Refining a nanobody against a Planctomycetota protein-tyrosine-phosphatase

The target is a protein-tyrosine-phosphatase from Planctomycetota, possibly a single domain of the full protein. The site consists mostly of loops and is rich in charged side chains.

Target sequence: MAADAVCALFVCEGNRHRSPTAEKLYSATPGVAARSAGLSSLARVELTEELLAWADVVFVMEARLEKLVRRRFVLGEKRLICLKIPDDYQFMQPELITVLTERLVPHLGEPK

Starting nanobody: QVQLQESGGGLVQPGGSLRLSCAASGFSISNSEMSWVRQAPGEGREWVSDISPDGSETFYADSVKGRFTIARDNVKNTLYLLMDSLKSDDTAVYYCARIDPNSKSDYDPFEHWGQGTQVTVSS

Predicted starting complex, target first:
């Protein structure tokens, strides 16, 4: 019942390419519970206070998005990490997987 | 000329139902993911629903899940949105759009927007 997993939330703007790729990359990884969201009202999953409360750590794709999250939500002591990955990739593009893996492994370990 | 034309909007009471249609001309929708987006007065556009090219996968915003059904008829080149259990918060102009499969933008992959059809839910 109780999860020992790290609840990782990946945030980009539209929740179509970058954050869903990160979610899928870690979806079968022991010790990680992965979800994704976007800051845009056009996002498939829009970021909410409930999602932020669920997360142990939040990964945002860009510094601009980090500023928006901090401005719009009460984060308290929540860990928020900027990956600095531009909006220039399609969903599951190999180059996106490579850069996500490089930047996430120090925090979440190898994806499975 | 590539065009999307929405229709089927109107005035309904809360709890009512509507079926929206989106007729495409100048291109075939059969190879495209299609989307419904809405815009309430004074607000930005809000995503409502997507449907895969063959119709096998459908996606819905949490605000409409369980009440709205997206459908497509590739032979008639038409997209639909069946709206049940309508609430005042559903009042908006509803637009259909094609999702560009080659877009690298994760927030604005939409193209070929229609003119919209007004849905008004009031008691």
């Amino acid at each position: 019942m109780a999860a020992d997993a790290v609840c990782a939330l990946f945030v980009c703007e539209g929740n179509r390419h970058r954050s869903p790729t990160a979610e899928k990359l870690y979806s079968a990884t022991p010790g990680v519970a992965a979800r994704s969201a976007g800051l845009s009202s056009l996002a498939r999953v829009e970021l909410t206070e409930e999602l932020l409360a669920w997360a142990d750590v939040v990964f945002v794709m860009e510094a601009r998005l980090e500023k928006l999250v901090r401005r719009r939500f009460v984060l308290g002591e929540k860990r928020l990490i900027c990956l600095k990955i531009p909006d220039d990739y399609q969903f599951m593009q190999p180059e996106l997987i490579t850069v996500l893996t490089e930047r996430l492994v120090p925090h979440l370990g190898e994806p499975k | 000329q590539v065009q999307l034309q929405e229709s089927g909007g109107g005035l309904v009471q809360p709890g009512g139902s509507l079926r929206l249609s989106c007729a495409a001309s100048g291109f075939s929708i059969s190879n495209s993911e299609m989307s419904w987006v809405r815009q309430a007065p004074g607000e930005g556009r809000e995503w409502v629903s997507d449907i895969s090219p063959d119709g096998s996968e459908t996606f819905y915003a949490d605000s409409v899940k369980g009440r709205f059904t997206i459908a497509r008829d590739n032979v008639k080149n038409t997209l639909y949105l069946l709206m049940d259990s309508l609430k005042s918060d559903d009042t908006a102009v509803y637009y259909c759009a094609r999702i560009d499969p080659n877009s690298k933008s994760d927030y604005d992959p939409f193209e070929h927007w229609g003119q919209g059809t007004q849905v008004t839910v009031s008691s």

All structures and outcomes here are computed predictions, unverified by experiment. Residues are numbered sequentially along each chain, without an antibody numbering scheme.

Initially, the binder's framework residues Val37 and Trp47, together with Phe110, rest against target Leu42. Binder Asp50 pairs with target Arg16 and Arg44, while the third binding loop, CDR3, lies along the target loops around His17 and Asp87. Each trial modifies the reference, meaning the best design so far.

Problem: How does Tyr107Arg, in CDR3, stack up against the starting design?

Solution: It is predicted to come out ahead and becomes the reference. Tyrosine lies against target Glu13. Arginine keeps that contact, forms salt bridges with target Glu13 and Glu62, and adds a backbone hydrogen bond to Asp87. These acidic partners may outweigh repulsion from target Arg18 and Arg64.

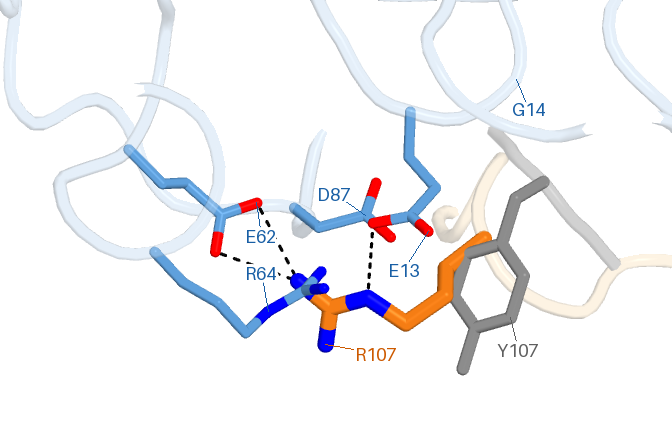
Tyr107Arg, with the old side chain gray, the new one orange, and target Glu13, Gly14, Glu62, Arg64 and Asp87 blue. In every panel, a dashed line is a polar contact in that particular model; some don't hold up in repeat predictions, and the text doesn't count them.

Problem: Would Ile99Phe + Ser103His + Asp106Glu, all in CDR3, make a stronger or weaker binder?

Solution: Weaker, by prediction. Phe99 sits more closely against target Arg16, His103 loses serine's faint contacts, and Glu106 retains the salt bridge to target Arg18. Binder Arg107 loses its salt bridges, which may explain the decline, but no single replacement can be blamed.

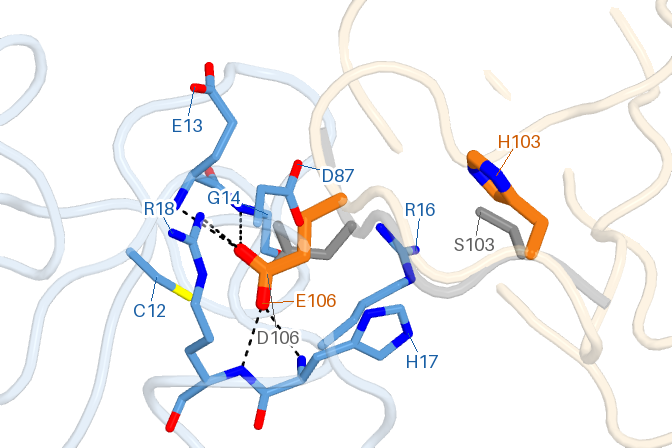
Asp106Glu and Ser103His, with target residues including Gly14, His17, Arg18 and Asp87.

Problem: What does Asn102Gly, in CDR3, do to binding?

Solution: It leaves predicted binding about unchanged, so the reference stands. Both residues only graze target Gln90, suggesting that this side chain contributes little.

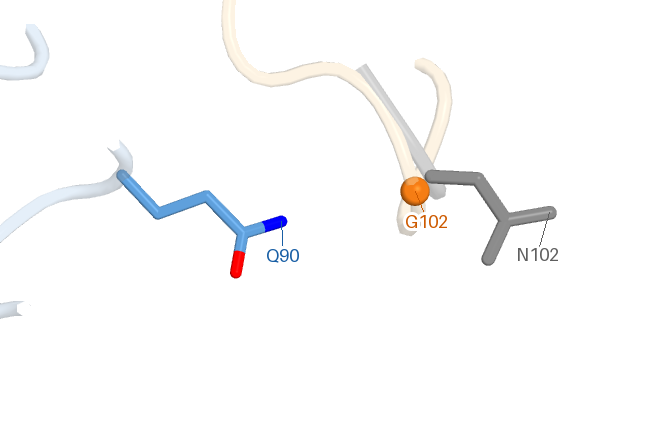
Asn102Gly beside target Gln90.

Problem: How does Asp106Lys, a charge reversal in CDR3, compare with the reference?

Solution: It is modelled as roughly level and is not kept. Aspartate nestles against target Gly14, Arg16 and His17 and pairs with Arg18, whereas lysine finds no lasting partner. The binder shifts, giving up framework contacts with target Ser41 and Leu42 but gaining others with His17 and Arg16, which perhaps compensate.

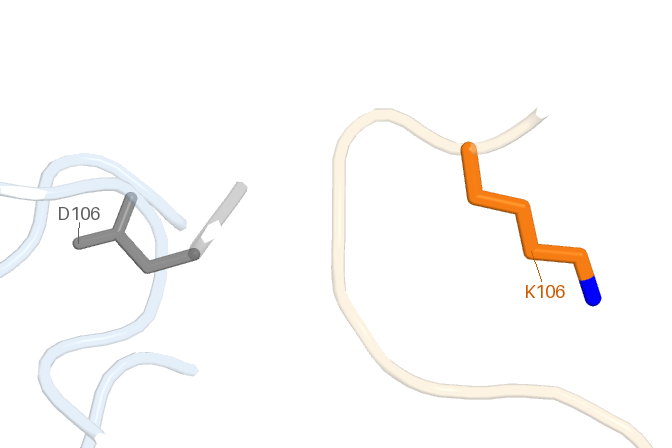
Asp106Lys, with the old binder laid onto the new pose.

Problem: Would you call the Glu33Ile variant, altered in CDR1, stronger or weaker?

Solution: It is predicted to be stronger and becomes the reference. Glutamate forms a salt bridge with target Arg44, while isoleucine makes no consistent contact, so the contacts do not explain the gain.

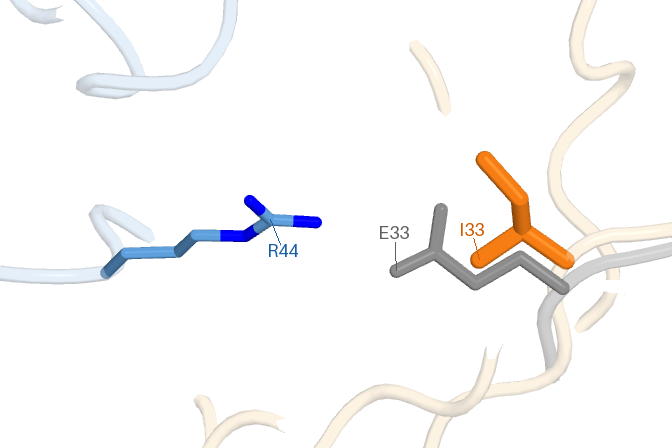
Glu33Ile beside target Arg44.

Problem: How does Phe110Lys, in CDR3, affect binding?

Solution: It severely impairs predicted binding. Phenylalanine rests on target Leu42, and with lysine the binder can no longer be placed reliably. A charged group probably suits this hydrophobic patch poorly.

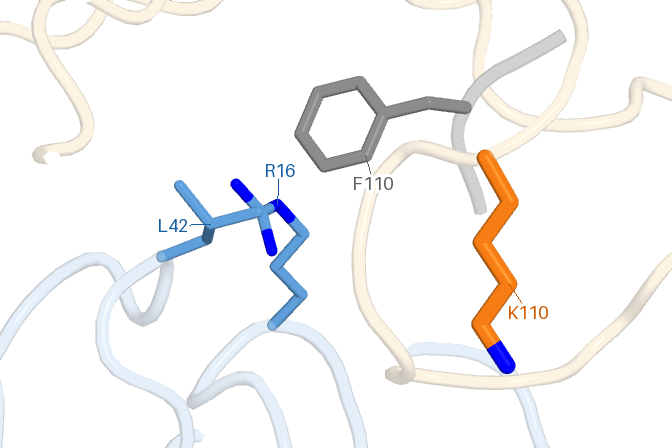
Phe110Lys with target Arg16 and Leu42.

Problem: Where does Asp108Asn, in CDR3, stand against the reference?

Solution: About level in the prediction, so Asp108 stays. Neither residue engages the target consistently in this pose. A backbone hydrogen bond between binder Trp47 and target Ser41 disappears without evident cost.

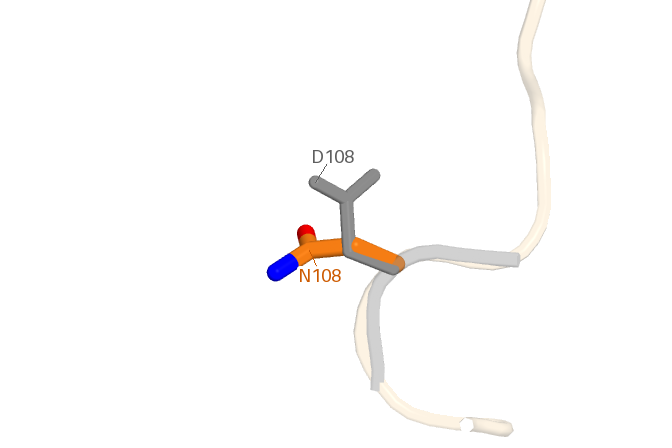
Asp108Asn on the binder.

Problem: Would Ser105Glu, in CDR3, strengthen or weaken the binder?

Solution: It is expected to weaken it. Serine hydrogen-bonds to target Asp87, whereas glutamate only brushes Asp87 and His17. The bond from binder Trp47 to target Ser41 also goes. A longer, negative side chain is plausibly a poor neighbour for an aspartate.

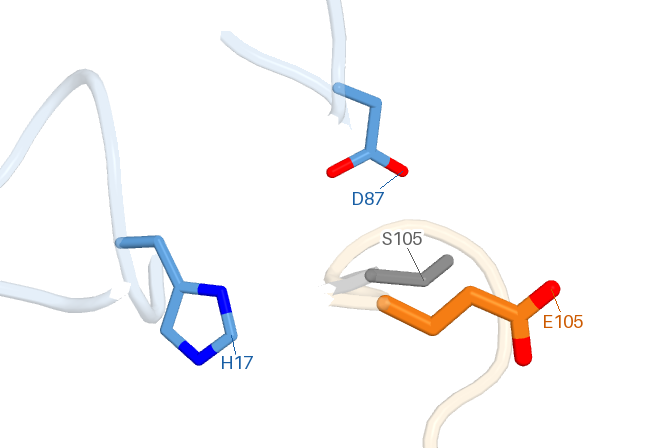
Ser105Glu with target His17 and Asp87.

Problem: What does Pro101Ser, in CDR3, do to binding?

Solution: It impairs modelled binding. Both residues make a backbone hydrogen bond to target Gln90. Elsewhere, binder Ile99 settles against target Arg16 and binder Trp47 loses its bond to target Ser41. These changes give no clear explanation, though the loop may benefit from a nonpolar residue here.

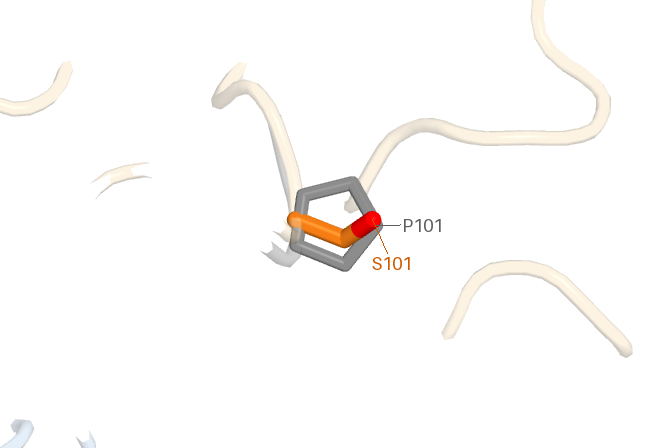
Pro101Ser on the binder.

Problem: How does the reversal Arg107Tyr stack up, now that Ile33 is present?

Solution: It is predicted to fall behind. Both residues touch target Glu13 and make a backbone hydrogen bond to Asp87. Arginine's earlier salt bridges are absent from this reference, so they cannot explain its advantage here. With tyrosine, binder Lys104 and Ser105 lose hydrogen bonds to target Tyr89 and Asp87, respectively, although binder Asp106 gains one to target Glu13. Arginine may help seat the surrounding loop.

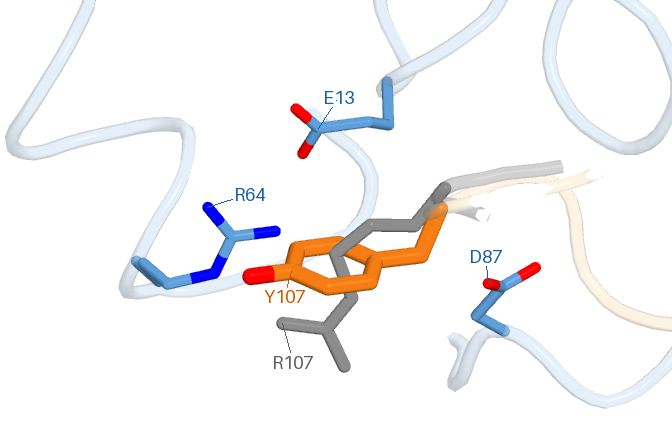
Arg107Tyr with target Glu13, Arg64 and Asp87.

Problem: Would Pro101Leu + Lys104Glu + Asp106Ser, all in CDR3, give a stronger or weaker binder?

Solution: Far weaker, according to the prediction. In the reference, Pro101 bonds to target Gln90, Lys104 contacts target His17, Asp88 and Tyr89, and Asp106 grips the target loop from Gly14 to Arg18. The variant has no dependable placement. Repulsion between binder Glu104 and target Asp88 could contribute, but the replacements' effects cannot be separated.

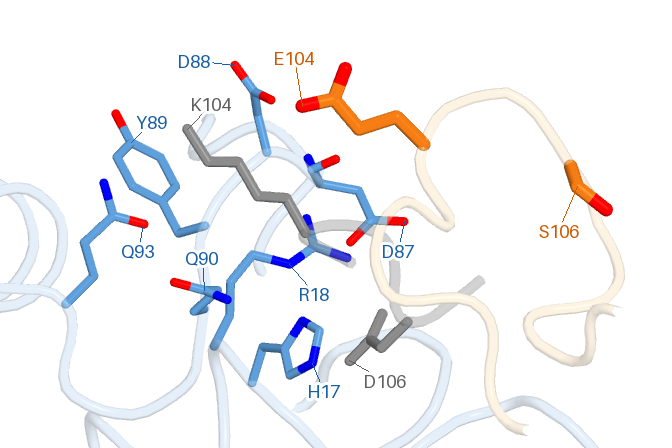
Asp106Ser and Lys104Glu laid onto the earlier pose, with target residues including His17, Arg18, Asp88 and Tyr89.

Problem: What does Phe59Trp + Ser103Arg + Arg107Thr, spanning CDR2 and CDR3, do to binding?

Solution: It reduces predicted binding. Trp59 still lies against target Arg44, Arg103 remains peripheral, and Thr107 keeps contact with target Glu13 while adding a hydrogen bond to Asp87. Binder Lys104 loses its backbone bond to target Tyr89, as it does with Arg107Tyr, although this trial does not isolate the cause.

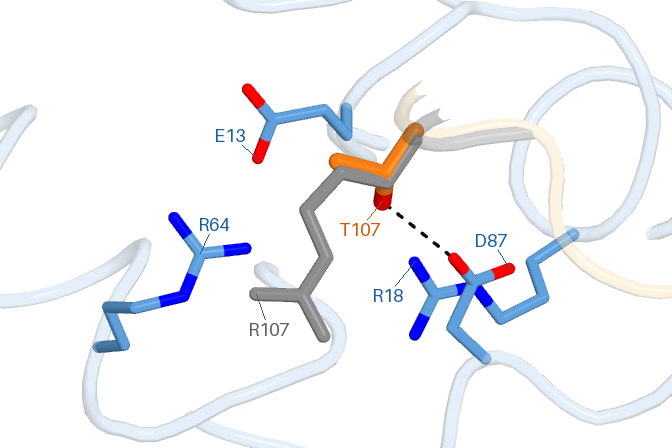
Arg107Thr with target Glu13, Arg18, Arg64 and Asp87.

Problem: How does Asp50Glu, in CDR2, measure up to the reference?

Solution: Its computed binding is poorer. The salt bridges to target Arg16 and Arg44 survive, but binder Pro101 loses its backbone bond to target Gln90. The extra methylene may nudge the binder out of alignment.

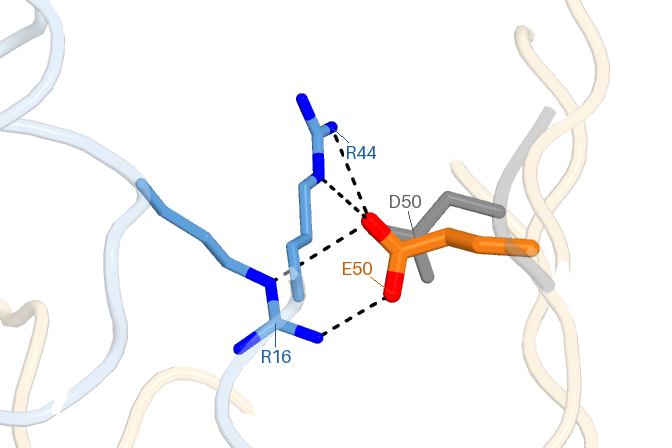
Asp50Glu with target Arg16 and Arg44.

Problem: Would Ile99Tyr + Asn102Gly + Pro109Gly, all in CDR3, make the binder stronger or weaker?

Solution: Stronger, by prediction, and this becomes the reference. Ile99 only skims target Arg16, whereas Tyr99 lies against both Arg16 and His17. Position 102 switches its backbone bond from target Gln90 to Asp87, and position 109 loses a faint contact with target Arg16.

The whole binder shifts, bringing its Ile33 and Asp50 against target Arg16 and its Pro101 against target His17, while some framework contacts with target Ser41 and Leu42 disappear. The flexible glycines may let the ring settle, but credit belongs to the combination. Asn102Gly alone is neutral in an earlier background.

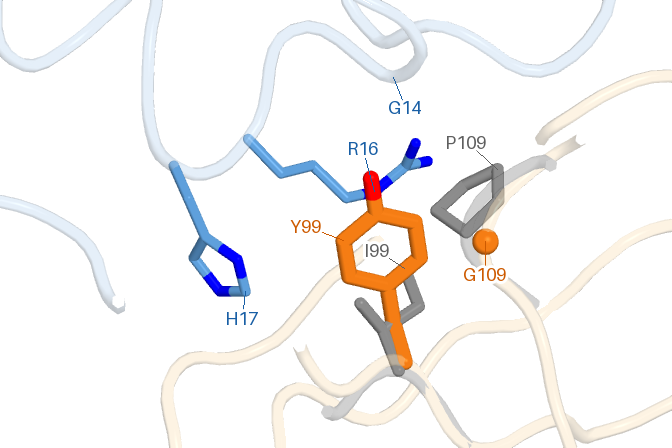
Ile99Tyr and Pro109Gly near target Gly14, Arg16 and His17, with the old binder laid onto the new pose.

Problem: What does Tyr99Trp do to binding?

Solution: It greatly impairs predicted binding. Tryptophan keeps contact with target Arg16 but loses His17. Binder Pro101 also parts from target Asp88 and Gln90, and binder Asp108 from target Ser40. The larger ring probably fits this space poorly.

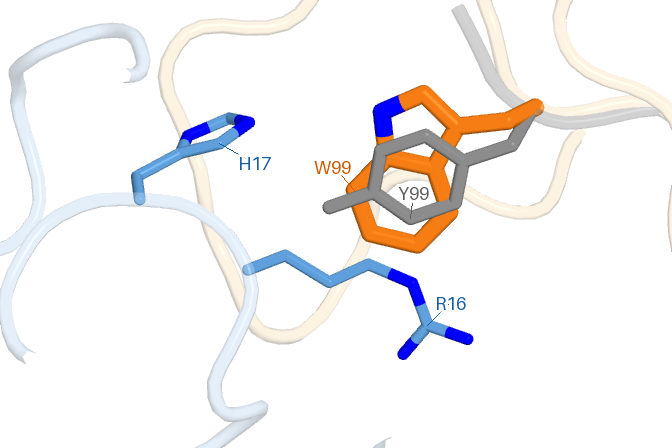
Tyr99Trp near target Arg16 and His17, with the old binder laid onto the new pose.

Problem: How does Pro101Ile compare with the reference?

Solution: Predicted binding is roughly level, so proline stays. Isoleucine keeps the contacts with target Asp88, Tyr89 and Gln90 while losing His17, suggesting that another nonpolar side chain can serve in this pose.

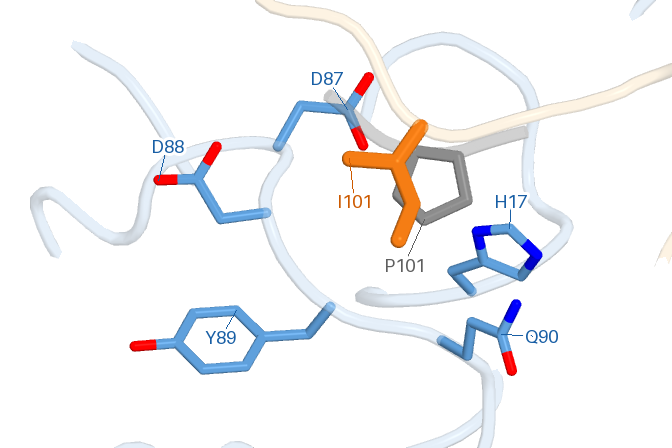
Pro101Ile with target His17, Asp87, Asp88, Tyr89 and Gln90.

The best design overall carries Glu33Ile + Ile99Tyr + Asn102Gly + Tyr107Arg + Pro109Gly. It is predicted to bind far better than the starting nanobody, and its interface is modelled with confidence.

Final sequence: QVQLQESGGGLVQPGGSLRLSCAASGFSISNSIMSWVRQAPGEGREWVSDISPDGSETFYADSVKGRFTIARDNVKNTLYLLMDSLKSDDTAVYYCARYDPGSKSDRDGFEHWGQGTQVTVSS

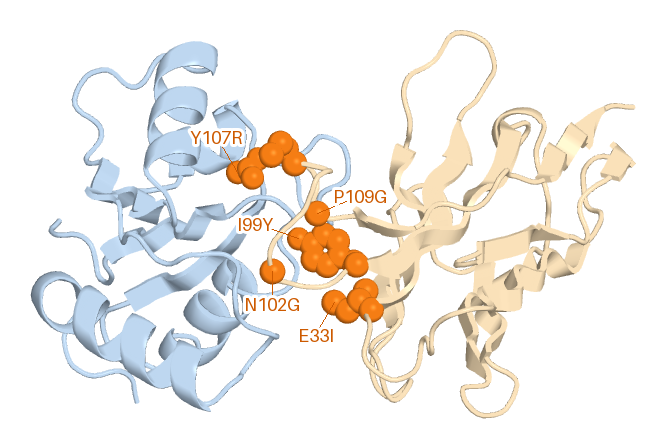
The final complex, with the target pale blue, the binder pale orange, and side chains that differ from the start as orange spheres.

The predictions favor a binder that surrounds target Arg16 and His17 with Ile33 and Tyr99, and pairs the short acid Asp50 with target Arg16 and Arg44. They also favor aromatic cover, with binder Trp47, Phe110 and Trp113 on target Leu42 and binder Phe59 on target Arg44. In CDR3, they prefer proline or isoleucine at 101 against target Asp88 to Gln90, glycines at 102 and 109 in combination with Tyr99, and arginine at 107, although its final position beside target Arg64 does not explain that preference.

The predictions argue most strongly against lysine at binder position 110, tryptophan at 99, and Pro101Leu + Lys104Glu + Asp106Ser. They also disfavor glutamate at 33, 50 or 105, serine at 101, and tyrosine at 107.